Point mutations in a minibinder designed against a bacterial corrinoid adenosyltransferase

The target was a bacterial corrinoid adenosyltransferase with the sequence: MRISKVTTKSGDKGNTSLGNGERVSKSHLLINLLGDIDELNSQLGSAISSCKSELISSELQSIQQDLFNLGGEISIINSGTILINNDKVEFLEERIDELNQTLKPLKEFIMPGGDEFCSRVHLARAVCRRAERSCVAILDLVKEKNIWLPYLNRLSDYLFVLARYVSSQRGSEEILWKR

The starting design was a 76-residue minibinder with the sequence: GSGDDEDEDEELERDLEDFIRRIREIFLKHPAPGSDDPNSVDFSDPDFRADIRQLIRDQPRLSIINRWTERLVGLN

All structures were predicted, and the effect of each mutation on binding was calculated rather than measured.

Trial 1 introduced W68S into helix 3 of the starting design, which served as the first template. That design had no reliable placement on the target, so the contacts of binder Trp68 were unknown. Computed binding went down, and the mutation was dropped. The serine variant could not be placed reliably either, although the loss of a large nonpolar surface was a plausible cause of the decline.

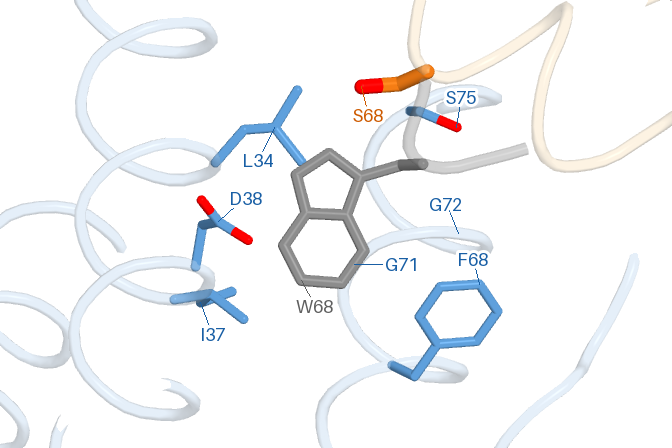
W68S, with the old side chain in gray, the new one in orange and target residues, including Leu34, Asp38 and Phe68, in blue. Only one of the repeated predictions is pictured each time, with dashes for its possible hydrogen bonds; only those that persist from model to model count as bonds in the text.

Trial 2 replaced the same tryptophan, its partners still undefined, through the mutation W68V. This variant was a poorer predicted binder than the template and was set aside. Its binding mode remained uncertain. Valine is hydrophobic but much smaller than tryptophan, which suggested that nonpolar character alone was insufficient here.

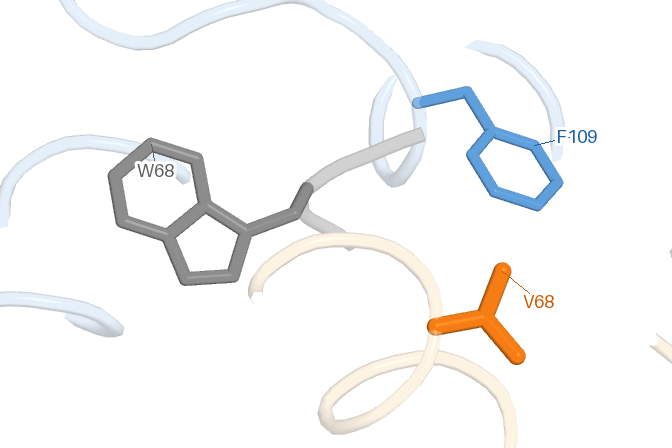
W68V, with the old binder superimposed on the new pose and target Phe109 drawn.

Trial 3 tested L72Y, one turn farther along helix 3, at a leucine whose contacts were likewise unresolved. The calculation disfavored the mutation, and leucine was retained. No dependable model of the complex emerged, so a poor fit of the larger, more polar ring could only be conjectured.

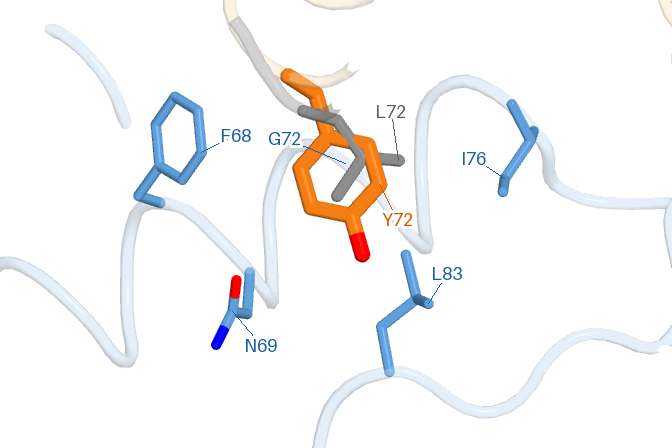
L72Y beside target Phe68, Asn69, Gly72, Ile76 and Leu83.

Trial 4 made T69V in helix 3, where no contacts could be assigned to binder Thr69. Computed binding rose sharply, and the variant became the template. The binder now had a defined position, with its Val69 resting against target Ser75. Valine has nearly the shape of threonine but carries a methyl group in place of the hydroxyl. The exchange probably lowered the cost of burying this face of the helix and completed a nonpolar patch with binder Trp68 and Leu72.

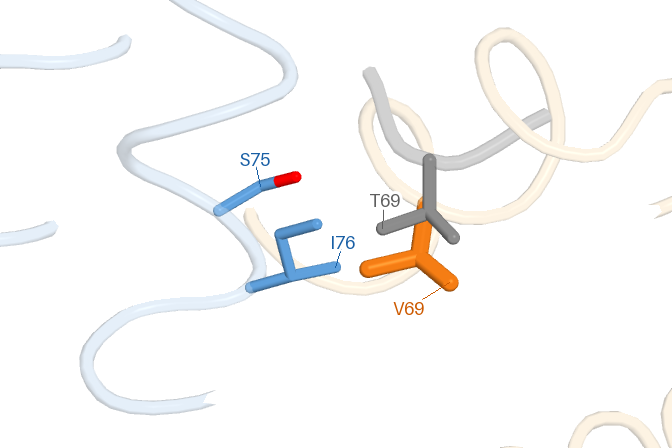
T69V with target Ser75 and Ile76.

Trial 5 applied W68F to the new template, in which binder Trp68 lay against target Leu34, Ile37, Asp38, Phe68, Gly71, Gly72 and Ser75. The result was a poorer predicted binder, and it was not kept. Phenylalanine no longer reached target Ile37, Gly72 or Ser75. Binder Ile64 gained packing against target Leu34 and Asp38, while helix 1 lost contacts with target Lys26 and Ser27. Glycines in a helix leave room for a broad, flat side chain, and the single ring probably covered this surface less fully than the indole of tryptophan.

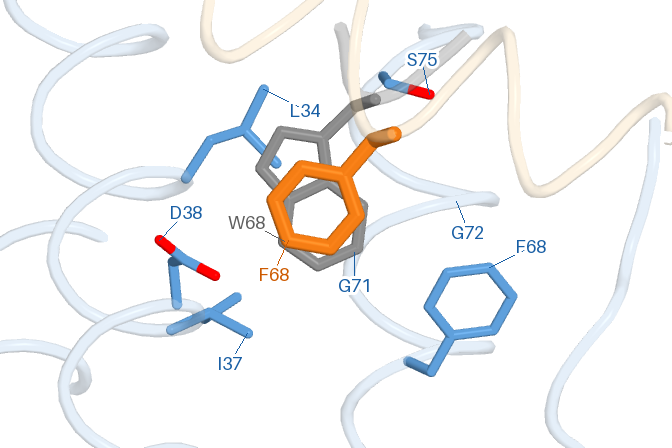
W68F among target Leu34, Ile37, Asp38, Phe68, Gly71, Gly72 and Ser75.

Trial 6 moved to helix 1 with L12M. Binder Leu12 touched target Ser27 and His28, and its backbone was hydrogen-bonded to that serine. Computed binding was essentially unchanged, and the template stayed as it was. Methionine still packed against target Ser27 but lacked the hydrogen bond and the histidine contact, which implied that neither contributed much alone.

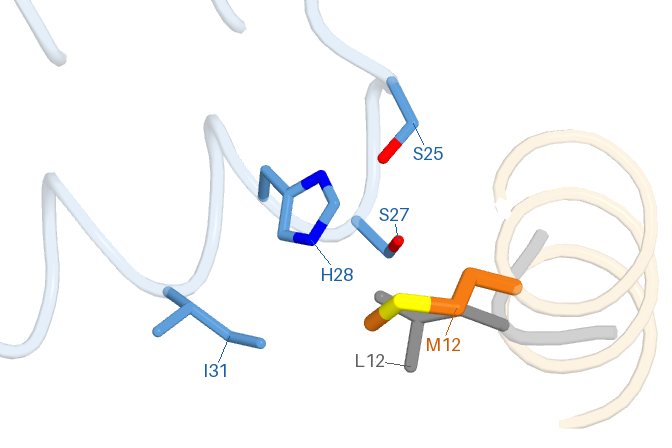
L12M near target Ser25, Ser27, His28 and Ile31.

Trial 7 tested L72H, replacing a helix 3 leucine that sat against target Gly72, Ile76 and Leu83. The mutation was strongly disfavored by the calculation and was discarded. The binder could no longer be positioned with confidence. The polar imidazole was probably ill suited to a nonpolar patch whose side chains offered it no hydrogen-bonding partner.

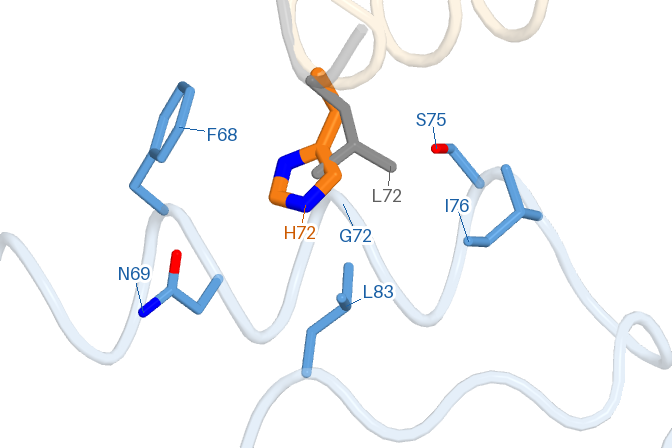
L72H with target residues including Gly72, Ile76 and Leu83.

Trial 8 made L72M, again at the binder leucine covering target Gly72, Ile76 and Leu83. Computed binding fell steeply, so leucine stayed. Methionine touched the same target residues, and the local contacts therefore did not explain the result, although helix 1 lost interactions with target Lys26, Ser27 and His28. Taken with the tyrosine and histidine variants, this suggested that the compact, branched shape of leucine mattered as well as its hydrophobicity.

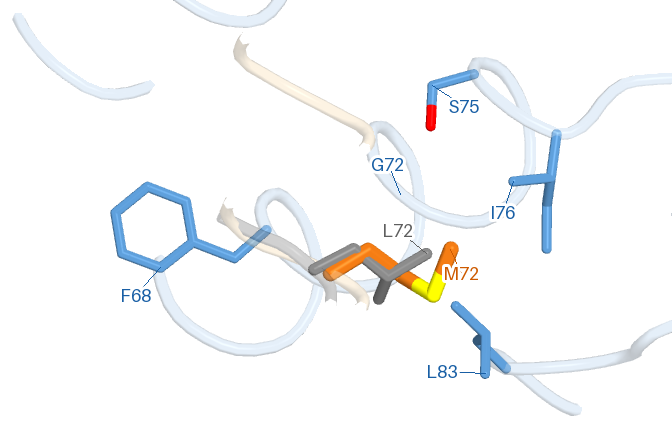
L72M beside target Phe68, Gly72, Ser75, Ile76 and Leu83.

Trial 9 introduced E10D in helix 1, where binder Glu10 had no persistent contact with the target. The calculation rated the variant about level with the template, and it was not adopted. Aspartate also found no stable partner, and it preserved the negative charge. The backbone hydrogen bond between binder Leu12 and target Ser27 disappeared, again without evident cost.

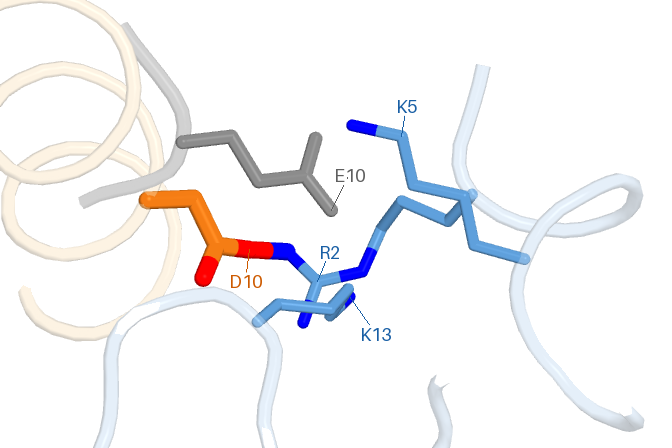
E10D with target Arg2, Lys5 and Lys13.

Trial 10 examined W68Y, at the binder tryptophan that spanned the target surface from Leu34 and Asp38 to Gly72 and Ser75. Computed binding went down, and the template was retained. Tyrosine formed a hydrogen bond to target Asp38 but gave up target Ile37, Phe68 and Gly72. Binder Ile64 and Ile65 picked up contacts with target Leu34 and Ser75, respectively, and binder Leu12 lost its backbone hydrogen bond. The added interactions apparently did not make up for the smaller ring.

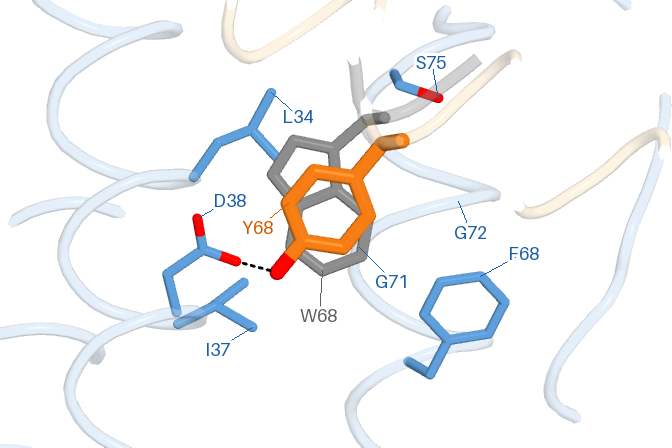
W68Y among target residues including Leu34, Asp38, Gly71 and Ser75.

Trial 11 exchanged the same indole, which lay over target Gly71, Gly72 and their neighbors, for a charged side chain through W68R. The variant was a far poorer predicted binder and was dropped. Arginine formed a salt bridge with target Asp38 and a hydrogen bond to the backbone of target Leu34, but its packing shrank to target Leu34 and Gly71. Binder Arg67 meanwhile lost its own salt bridge to target Asp38. One ion pair thus seemed merely to replace another, while much of the nonpolar coverage was lost.

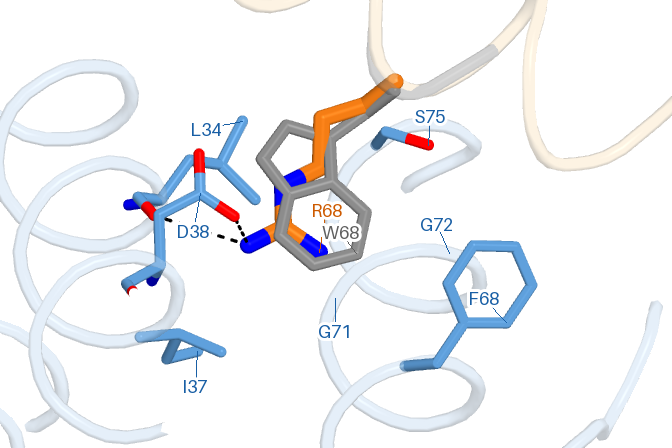
W68R with target residues including Leu34, Asp38, Phe68 and Gly71.

Trial 12 made F27S in helix 1, where binder Phe27 leaned on target Ile76, Ser79 and Thr81. A large drop in computed binding followed, and phenylalanine was kept. Serine only grazed target Ser79. In addition, binder Trp68 lost contact with target Gly72, and binder Leu12 lost its hydrogen bond to target Ser27. The aromatic ring probably buried the region where the target helix runs into a loop, and may also have steadied the rest of the interface.

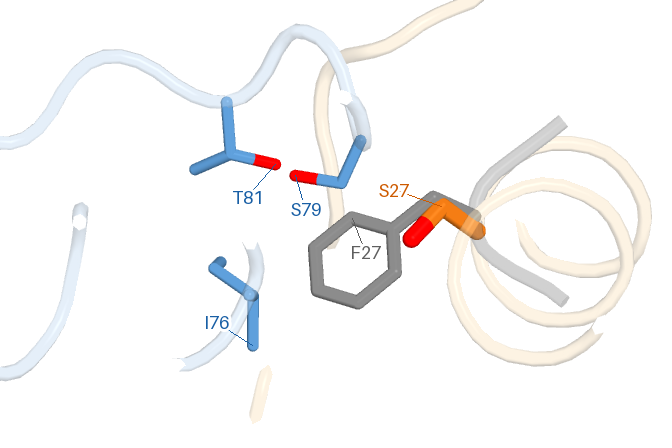
F27S beside target Ile76, Ser79 and Thr81.

Trial 13 tested E13D in helix 1. Binder Glu13 packed against target Lys26 and was hydrogen-bonded to its backbone. The calculation favored the mutation, which joined T69V in the template. Aspartate preserved those interactions, packed against target Ser25, and added hydrogen bonds to target Ser25 and Ser27 and to the backbone of the latter. Binder Leu16 gained contact with target Leu30, whereas binder Leu12 left target His28 and binder Arg67 lost its salt bridge to target Asp38. The shorter side chain probably held the carboxylate in a better position at the start of a target helix, where free backbone amides and serine hydroxyls could donate hydrogen bonds.

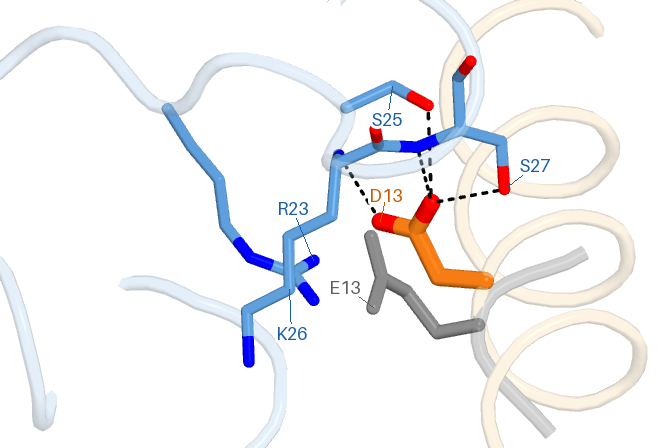
E13D with target Arg23, Ser25, Lys26 and Ser27.

Trial 14 introduced R49K in helix 2, at a binder arginine that made no lasting contact with the target. Computed binding stayed about the same, and the mutation was not carried forward. Lysine did not engage the target either, consistent with a neutral exchange of like charges outside the interface.

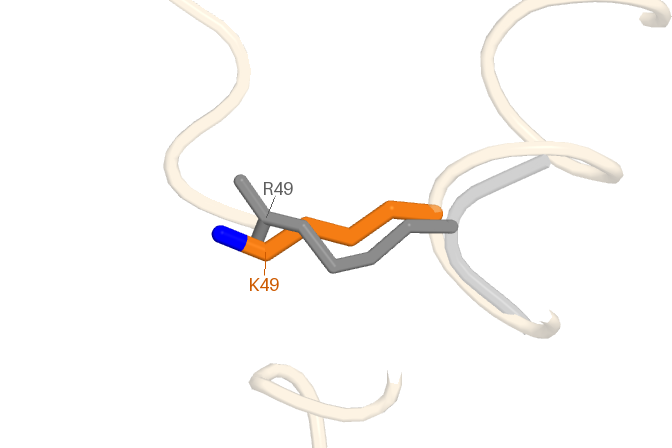
R49K, with no target residue near enough to be drawn.

Trial 15 made F19R in helix 1, where binder Phe19 only brushed target Ser75. The variant was a better predicted binder and became the template. Arginine formed no consistent contact with the target, so the contacts did not account for the gain. A charged, helix-forming residue may simply have suited a partly exposed position better than an aromatic ring did.

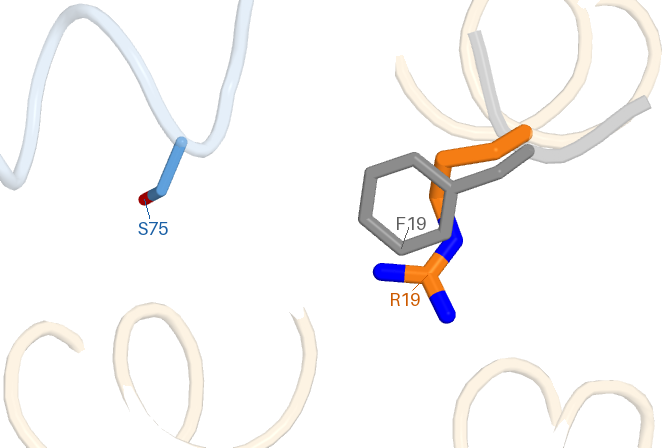
F19R with target Ser75.

The best design overall carried T69V, E13D and F19R. It was a far better predicted binder than the starting design, and its interface was modelled with confidence. Its sequence was: GSGDDEDEDEELDRDLEDRIRRIREIFLKHPAPGSDDPNSVDFSDPDFRADIRQLIRDQPRLSIINRWVERLVGLN

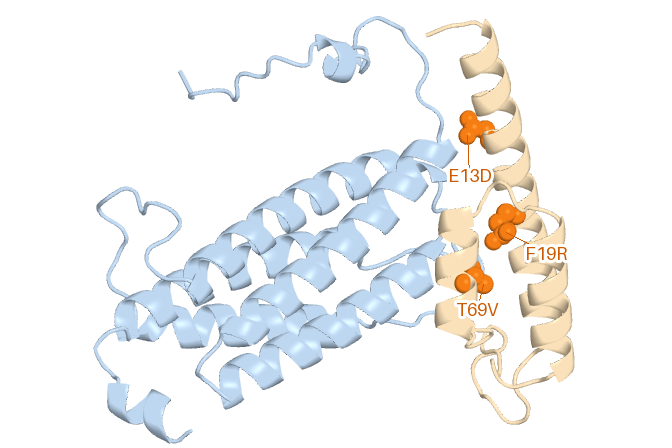
The final complex, with the target in pale blue, the binder in pale orange and the side chains changed by E13D, F19R and T69V as orange spheres.

Taken together, the predictions favored a nonpolar face on binder helix 3. It consisted of a broad tryptophan at position 68 over target Gly71, Gly72 and the surrounding side chains, valine rather than threonine at 69 against target Ser75, and leucine at 72 against target Ile76 and Leu83. On binder helix 1, they favored a large aromatic residue over a small polar one at 27, a short carboxylate at 13 and, for less clear reasons, arginine over phenylalanine at 19. In the final model, binder Asp13 bonded to target Ser25 through Ser27 and also formed a salt bridge with target Arg23. Other modelled contacts went untested, among them the packing of binder Leu16, Ile20, Ile23, Ile64 and Ile65 and a salt bridge from binder Arg71 to target Asp38.

Conservative mutations at binder positions 10, 12 and 49 made little predicted difference. The calculations argued against smaller or charged side chains at 68, even those that gained a polar bond to target Asp38, against polar rings or flexible methionine at 72, and against removing the ring at 27.